The starting design is a nanobody, a single antibody domain with three binding loops (CDR1, CDR2 and CDR3), and its target is a HepT-like domain-containing protein. At the outset, the nanobody has no reliably predicted position on the target. All structures and binding outcomes here are computed estimates, and none has been measured.

Target sequence: MANVKDKIFAELDNIERVLIELKKAKNRKTKELVVLVGIGAFLQNIYTGMENIIKQFLLHQNIPIPESSTWHKDLLNLAVERNIISKKTYDRIGKYLVFRHFFAHAYGFLIDEKKLKPLMEDISKDYSEFKGEINQYLLKLKE

Starting nanobody sequence: QVQLQESGGGLVQPGGSLRLSCAASGTGANLWYMGWYRQAPGKERELVASIIIGDIIEYAESVEGRFTISRDNVKNTLYLQMNSLKPEDTAMYYCRDPLSGSWGQGTQVTVSS

Structure prediction before any mutation:
């Protein structure tokens, strides 16, 4: 069945729609608090989409999804072990996992544009590299 | 599996200095988000200092101005420079990677005349 390919492409499309909105917000000259919160939510949604893609590959291959309290990092570790993503991409996208952790727990972090800036500047390139590796992996999967 | 190994603890007089190290190794080891924690006898572990991506650094109020957290990404090693040590700094010091849930074994710091 081609069900996993359809799910992967749908998630990539969803991520790219969010990325368009993030780019609009990123390019505003003045960023009110509501814009900064919106950027934070977009970054979190993009990262969640990357996790969902990894989960879809694992589910397709009947590989258990990590269930511990540290499952987010365990999921990324497993993706590298299974060659879904490279170590380089792992290191690049790890900053979005760190951000997600603080987005849920530290309101001061969410408000500060200086803390968001490196993420906003890197996300397009980091996503592009992730997508490239996902496409390569998808081509290697047997149907 | 991330492995963390602390070192650099010891006995020191009040006003002295120590430098703690935490070597990170194993699959998935990185210094994206790291913290130093301490636990004095009979007390809960408390955060002492944290360093996160973009070199965003936070300190507990009790150590600010005296302790400095840093990292060497080439050596994959986290540091805690502890100056102007006080008896209340006596504790077992641990490094932690909160995202992996990993703790080191700890290194004892004792500040005593």
């Amino acid at each position: 069945m081609a069900n996993v390919k359809d799910k992967i492409f749908a998630e990539l499309d969803n991520i790219e729609r969010v990325l368009i909105e993030l780019k609009k917000a990123k390019n505003r000259k003045t960023k009110e608090l509501v814009v900064l919160v919106g950027i934070g939510a977009f970054l979190q949604n993009i990262y969640t989409g990357m996790e969902n893609i990894i989960k879809q590959f694992l589910l397709h291959q009947n590989i258990p999804i990590p269930e511990s309290s540290t499952w987010h990092k365990d999921l990324l570790n497993l993706a590298v072990e299974r060659n879904i993503i490279s170590k380089k991409t792992y290191d690049r996208i790890g900053k979005y996992l760190v951000f997600r952790h603080f987005f849920a727990h530290a309101y001061g972090f969410l408000i500060d544009e200086k803390k968001l800036k490196p993420l906003m500047e890197d996300i397009s390139k980091d996503y592009s590299e992730f997508k490239g590796e996902i496409n390569q992996y998808l081509l290697k999967l047997k149907e | 599996q991330v492995q963390l190994q602390e070192s650099g603890g010891g006995l020191v007089q009040p006003g002295g200095s120590l430098r703690l190290s935490c070597a990170a190794s194993g699959t998935g080891a990185n210094l994206w988000y790291m913290g130093w924690y301490r636990q004095a006898p009979g007390k809960e572990r408390e955060l002492v200092a944290s360093i996160i991506i973009g070199d965003i650094i936070e300190y507990a109020e009790s150590v600010e101005g005296r302790f400095t957290i840093s990292r060497d990404n080439v050596k994959n090693t986290l540091y805690l420079q502890m100056n102007s040590l006080k008896p209340e700094d006596t504790a077992m010091y641990y490094c932690r990677d909160p995202l992996s849930g990993s703790w080191g074994q700890g290194t004892q710091v004792t500040v005593s005349s």

Residues are numbered sequentially along each chain, without an antibody numbering scheme. Each candidate carries one substitution and is compared with the parent, the best design up to that point.

## Candidate 1: N30L

The substitution N30L replaces polar Asn30 in the nanobody's CDR1 with a hydrophobic leucine. Because the parent's placement is uncertain, no contacts can be assigned to the asparagine.

The candidate ranks lower. Its own placement is also uncertain, so the structures offer no explanation.

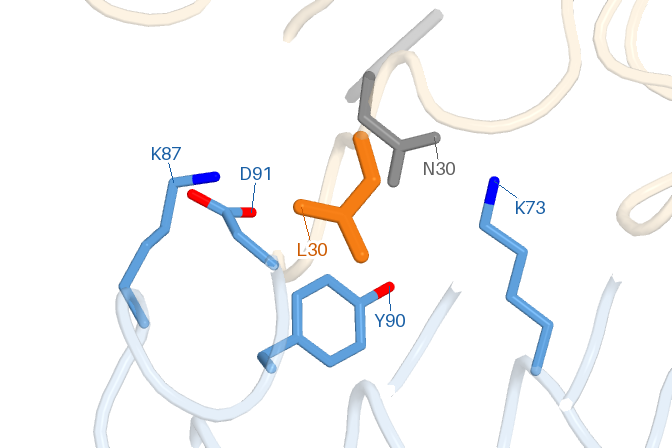
N30L is shown near target Lys73, Lys87, Tyr90 and Asp91, with the old side chain in gray, the new one in orange and the target's residues in blue. Dashes in these pictures mark polar contacts in a single prediction; the description keeps to bonds found in a majority of the models.

## Candidate 2: Y33L

Y33L exchanges the aromatic ring of Tyr33, also in CDR1, for a smaller aliphatic side chain. The tyrosine has no established partners in this parent.

The result is a predicted loss, again without a dependable binding geometry. The ring may be useful, but no contacts are available to support that idea.

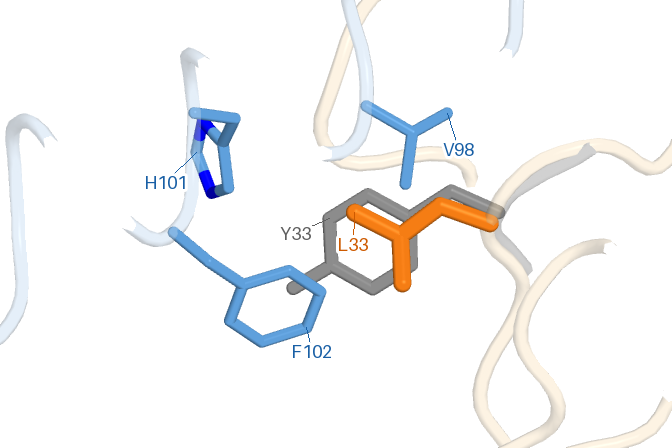
Y33L is shown with target Val98, His101 and Phe102.

## Candidate 3: L99Y

In CDR3, L99Y puts a larger, hydroxyl-bearing ring in place of Leu99, whose contacts are likewise unknown.

This candidate comes out behind in the prediction. The complex remains poorly defined, leaving it unclear whether size, shape or polarity is responsible.

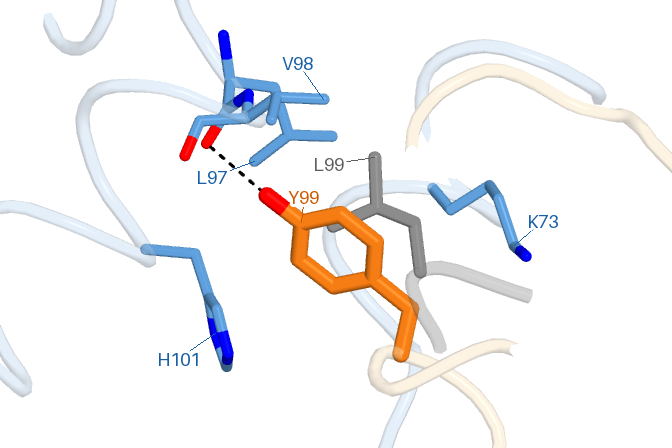
L99Y appears beside target Lys73, Leu97, Val98 and His101.

## Candidate 4: I56Y

I56Y converts the branched Ile56 of CDR2 to tyrosine. What the isoleucine touches cannot be read from the parent.

The two designs rank about level, and the starting design remains the parent. With neither one reliably placed, the tie says little about what this position needs.

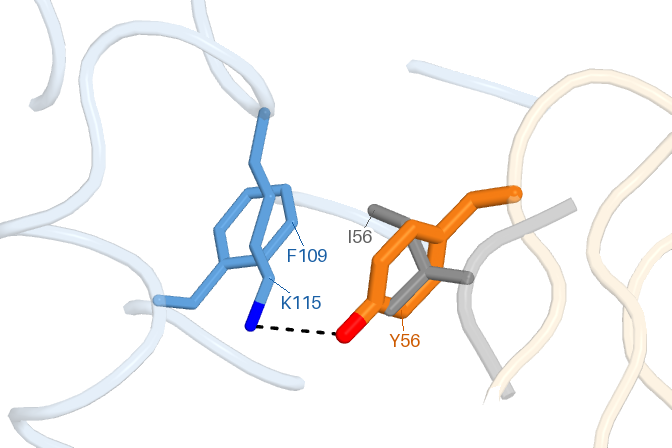
I56Y is drawn with target Phe109 and Lys115.

## Candidate 5: N30D

N30D keeps the size and shape of Asn30 but turns its neutral amide into a negatively charged carboxylate. The asparagine still has no assignable contacts.

The candidate ranks higher and becomes the parent. The nanobody now adopts a credible pose, in which Asp30 forms a salt bridge with Lys73 on a target helix. Since the side chain's shape hardly changes, the charge is the likely cause: pairing with the lysine may anchor CDR1.

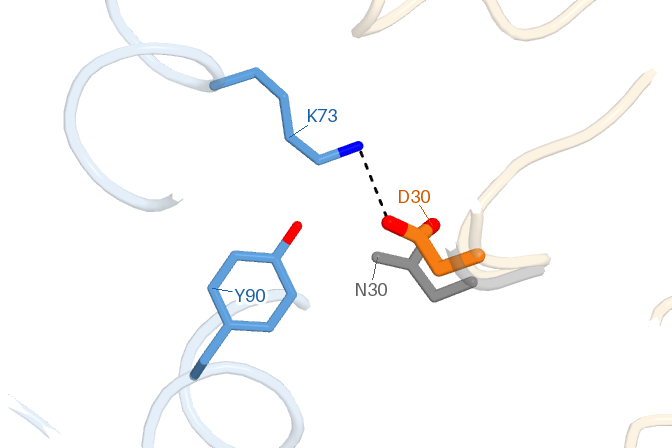
N30D is shown alongside target Lys73 and Tyr90.

## Candidate 6: Y33W

In the new parent, the nanobody's Tyr33 rests against target Val98, His101 and Phe102. Y33W enlarges its ring to an indole.

The prediction is essentially unchanged, and Tyr33 is kept. Trp33 meets the same three residues, while the nanobody's Leu99 loses contact with target Val98. This largely nonpolar patch seems to accept either large aromatic side chain, but the extra bulk finds no new partner.

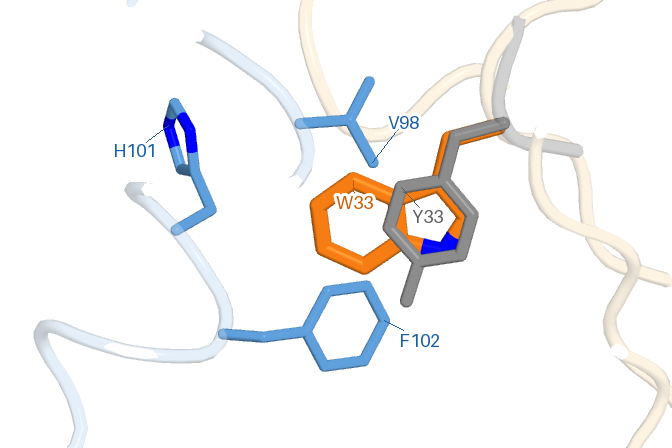
Y33W is shown against target Val98, His101 and Phe102.

## Candidate 7: I53L

Ile53 in CDR2 lies against target Val98. I53L preserves its volume and hydrophobicity while moving the branch point one carbon farther from the backbone.

This brings a predicted gain, and Leu53 joins Asp30 in the parent. The leucine keeps Val98 and also reaches target Lys95, although the nanobody's Trp32 gives up a contact with target Asp91. Lysine has a hydrocarbon stem beneath its charged tip, and leucine's shape probably lets it lie against that stem and the valine together.

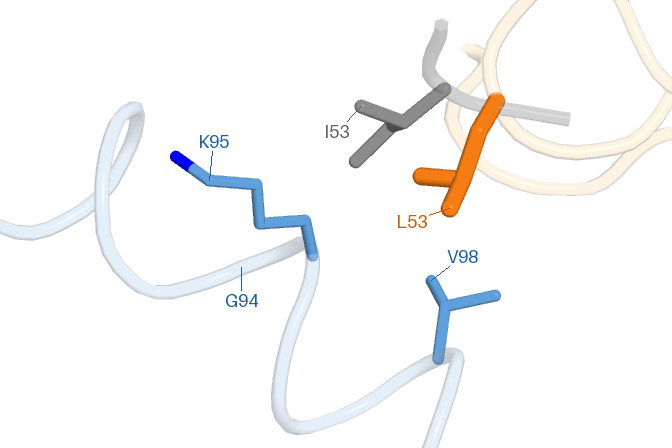
I53L appears with target Gly94, Lys95 and Val98.

## Candidate 8: S100N

Ser100 in CDR3 only grazes Thr70, in a loop of the target. S100N gives it a longer polar side chain.

The candidate ranks lower, so the serine stays. Asn100 brushes target Thr70, Lys73 and Asn77 without making a substantial contact. These glancing approaches do not clearly explain the loss, though an amide brought near a surface without gaining a hydrogen bond may cost more than it returns.

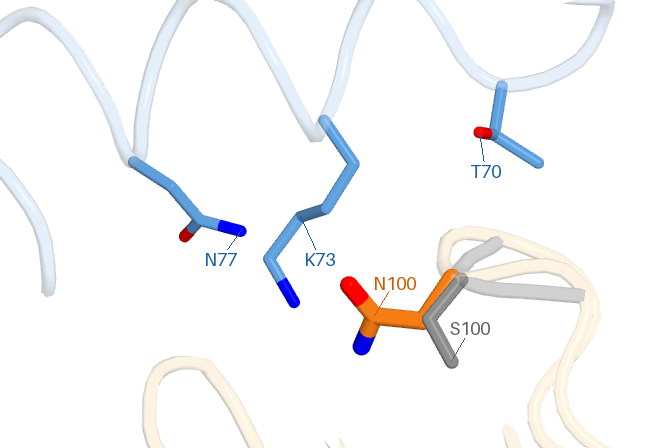
S100N is drawn near target Thr70, Lys73 and Asn77.

## Candidate 9: G28L

Gly28 in CDR1 makes a backbone hydrogen bond to target Lys73. G28L adds a branched hydrophobic side chain where there was none.

The predicted loss is large, and the nanobody no longer has a well-defined position on the target. Leucine may fit this spot poorly or disturb the loop near Asp30, but there are no trustworthy contacts to settle the matter. The glycine is retained.

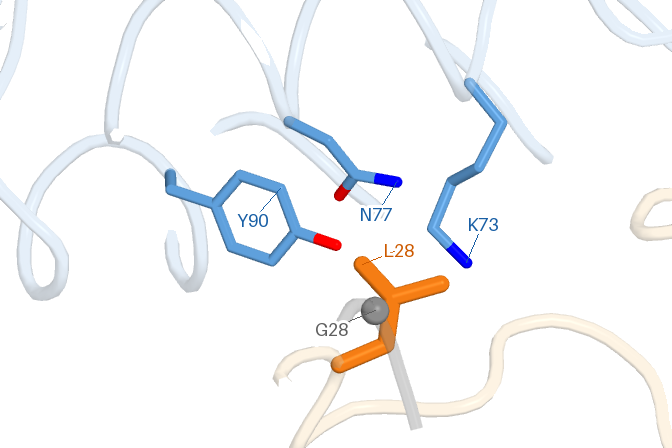
G28L is overlaid on the parent's pose, with target Lys73, Asn77 and Tyr90.

## Candidate 10: Y33H

The nanobody's Tyr33 contacts target His101 and Phe102 in the current parent. Y33H substitutes a smaller, more polar ring.

The candidate comes out far behind in the prediction and loses its defined pose. Tryptophan was tolerated here, whereas leucine and histidine both rank below tyrosine. Although these comparisons involve different parents, together they suggest that the position needs a large aromatic surface.

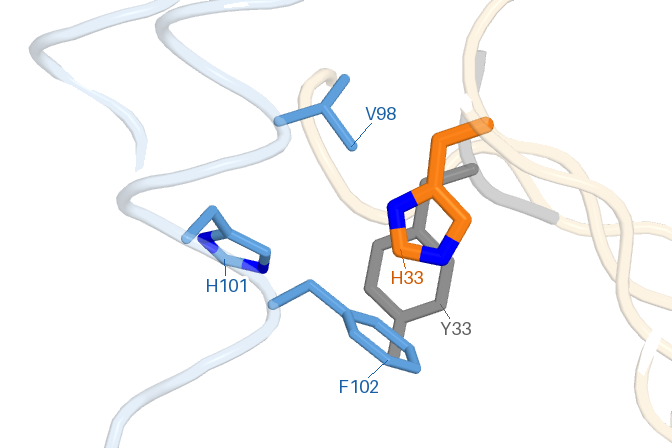
Y33H is shown beside target Val98, His101 and Phe102.

## Candidate 11: G28S

G28S places a small hydroxyl-bearing side chain on the nanobody's Gly28, which touches the target through its backbone hydrogen bond to Lys73.

The ranking is about the same, and the parent stands. Ser28 lies against target Asn77 and Tyr90, hydrogen-bonding to the former through its side chain and to the latter through its backbone.

The rest of CDR1 also changes partners. Asp30 now packs against target Tyr90. Trp32 gains a hydrogen bond to the backbone of target Asp91 and a contact with Lys95, but leaves Lys73, Tyr90 and Val98. The gains and losses appear to cancel, which shows why a new hydrogen bond must be judged together with its effects on neighbors.

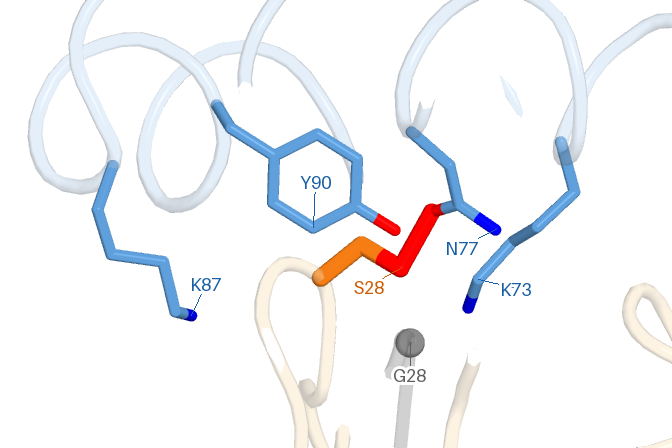
G28S appears with target Lys73, Asn77, Lys87 and Tyr90.

## Candidate 12: D30E

In this parent, the nanobody's Asp30 forms its salt bridge with target Lys73 and a hydrogen bond with target Tyr90. D30E keeps the charge and lengthens the side chain by one methylene group.

The candidate ranks much lower, with no reliable placement, and Asp30 is kept. Negative charge alone is evidently insufficient. The shorter aspartate probably holds its carboxylate at a distance that suits the lysine.

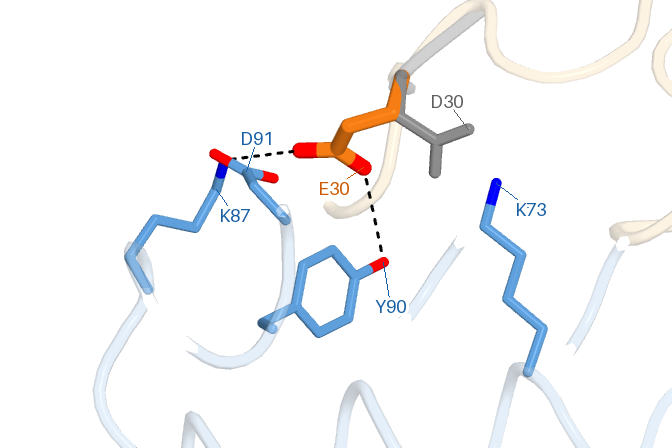
D30E is shown among target Lys73, Lys87, Tyr90 and Asp91.

## Candidate 13: L53V

Leu53 in CDR2 spans target Lys95 and Val98. L53V shortens it and returns the branch point to the carbon next to the backbone.

The outcome is a predicted loss, so the leucine remains. Val53 touches Lys95 but no longer Val98. Elsewhere, the nanobody's Trp32 meets target Leu76, its Ile52 meets target Val98, and its Glu58 forms a salt bridge with target Lys115, yet these additions do not compensate. Isoleucine and valine each contact only one of leucine's two partners, suggesting that the ability to span both is what matters.

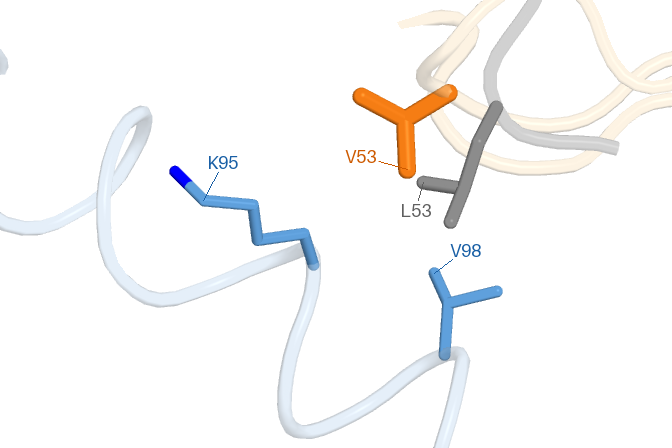
L53V is drawn with target Lys95 and Val98.

## Candidate 14: G28F

G28F installs a phenyl ring at Gly28 in CDR1, whose contact in the parent is still the backbone hydrogen bond to target Lys73.

The candidate comes out ahead in the prediction and becomes the parent, carrying Phe28, Asp30 and Leu53. Phe28 preserves the backbone bond and packs against target Asn77, Val80, Glu81 and Tyr90, extending the interface without giving up an existing contact.

Hydrophobic bulk alone cannot account for this, since leucine ranked far below glycine and serine merely matched it. A flat ring probably fits this helical surface in a way that a branched side chain does not.

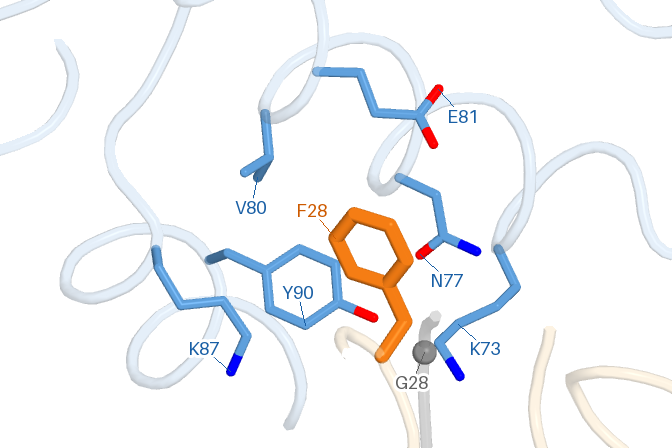
G28F is shown with target Lys73, Asn77, Val80, Glu81, Lys87 and Tyr90.

## Candidate 15: L99F

Leu99 in CDR3 sits against target Lys73, Leu97 and His101. L99F replaces it with a larger, rigid aromatic side chain.

A large predicted loss follows, and the leucine is retained. Phe99 still touches Lys73 and His101 but trades Leu97 for Val98, while the nanobody's Phe28 picks up target Lys87. These modest changes do not fully explain the size of the drop. Because tyrosine also ranked lower here, a reasonable inference is that the site suits leucine's shape better than a ring.

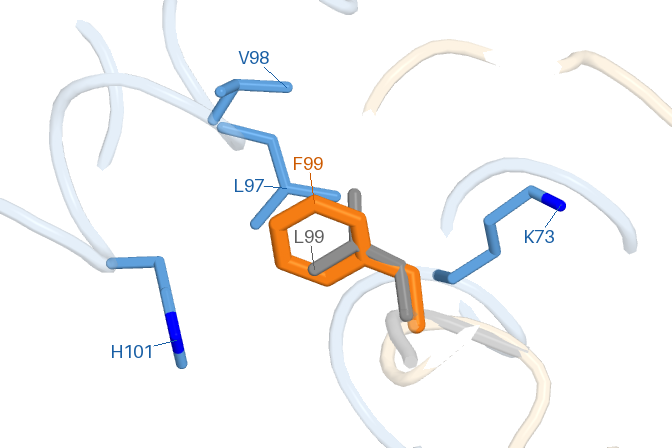
L99F appears against target Lys73, Leu97, Val98 and His101.

## Candidate 16: D30Y

D30Y exchanges the nanobody's Asp30, the salt-bridge partner of target Lys73, for a large neutral aromatic residue.

This candidate ranks far lower and is set aside. Tyr30 lies against target Tyr90 and Asp91, and the nanobody's Tyr33 and Leu99 both gain contact with target Val98. The salt bridge from position 30 is gone, however, and the added packing apparently cannot replace it.

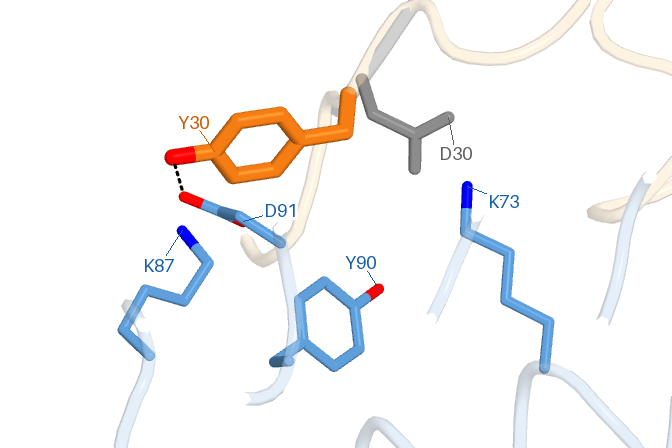
D30Y is drawn among target Lys73, Lys87, Tyr90 and Asp91.

## Candidate 17: D30E

D30E is now made in the parent that carries Phe28, where the nanobody's Asp30 still pairs with target Lys73.

The candidate falls far behind in the prediction, and its placement is again uncertain. The added packing from Phe28 does not rescue the longer acid. The same result in two parents strengthens the inference that position 30 needs both a negative charge and a short reach.

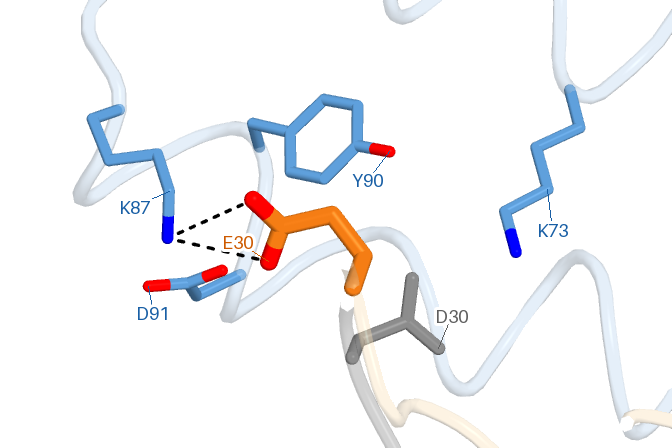
D30E in the Phe28 parent is shown with target Lys73, Lys87, Tyr90 and Asp91.

## The resulting design

The best design overall is candidate 14, which combines G28F, N30D and I53L. It ranks far higher than the starting design, and its predicted interface is moderately confident.

Final nanobody sequence: QVQLQESGGGLVQPGGSLRLSCAASGTFADLWYMGWYRQAPGKERELVASIILGDIIEYAESVEGRFTISRDNVKNTLYLQMNSLKPEDTAMYYCRDPLSGSWGQGTQVTVSS

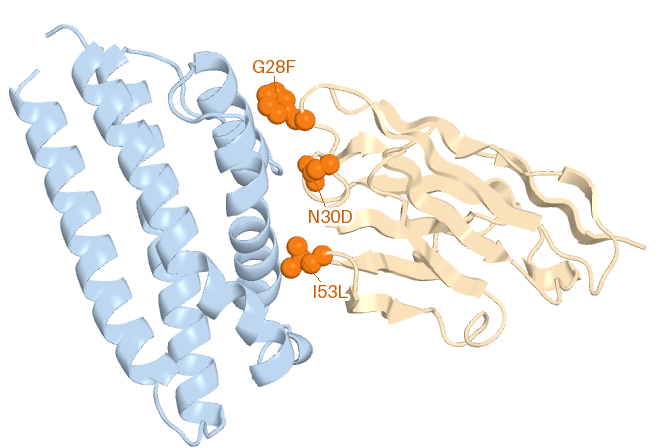
The whole final complex is shown with the target in pale blue, the nanobody in pale orange and the side chains that differ from the start as orange spheres.

## What this target wants from a binder

The predictions favor a binder organized around Lys73 on the target's mostly helical site. This lysine forms salt bridges with the nanobody's Asp30 and Asp97, hydrogen-bonds to the backbone of Phe28, and packs against Trp32 and Leu99. Position 30 is especially demanding: aspartate is preferred to asparagine, glutamate and tyrosine, and leucine ranks below even asparagine.

Around this charged center, the predictions favor nonpolar side chains of particular shapes. Position 28 does best with a phenyl ring against target Asn77, Val80, Glu81 and Tyr90. Position 33 calls for tyrosine or tryptophan near target Phe102. Leucine is preferred at position 53, across target Lys95 and Val98, and at position 99, against target Lys73, Leu97 and His101.

The nanobody's Trp32 also covers target Tyr90, Gly94 and Val98, its Ile52 meets target Phe102, and its Ile56 meets target Phe109 and Lys115. Trp32, Ile52 and Asp97 were never varied, and Ile56 was changed only before a pose emerged, so their requirements remain open.

The predictions argue against lengthening or neutralizing the nanobody's Asp30, and against leucine at 28, smaller side chains at 33, isoleucine or valine at 53, aromatic rings at 99 and asparagine at 100. They favor keeping the charge pairing with target Lys73 intact and adding surface only where its shape fits.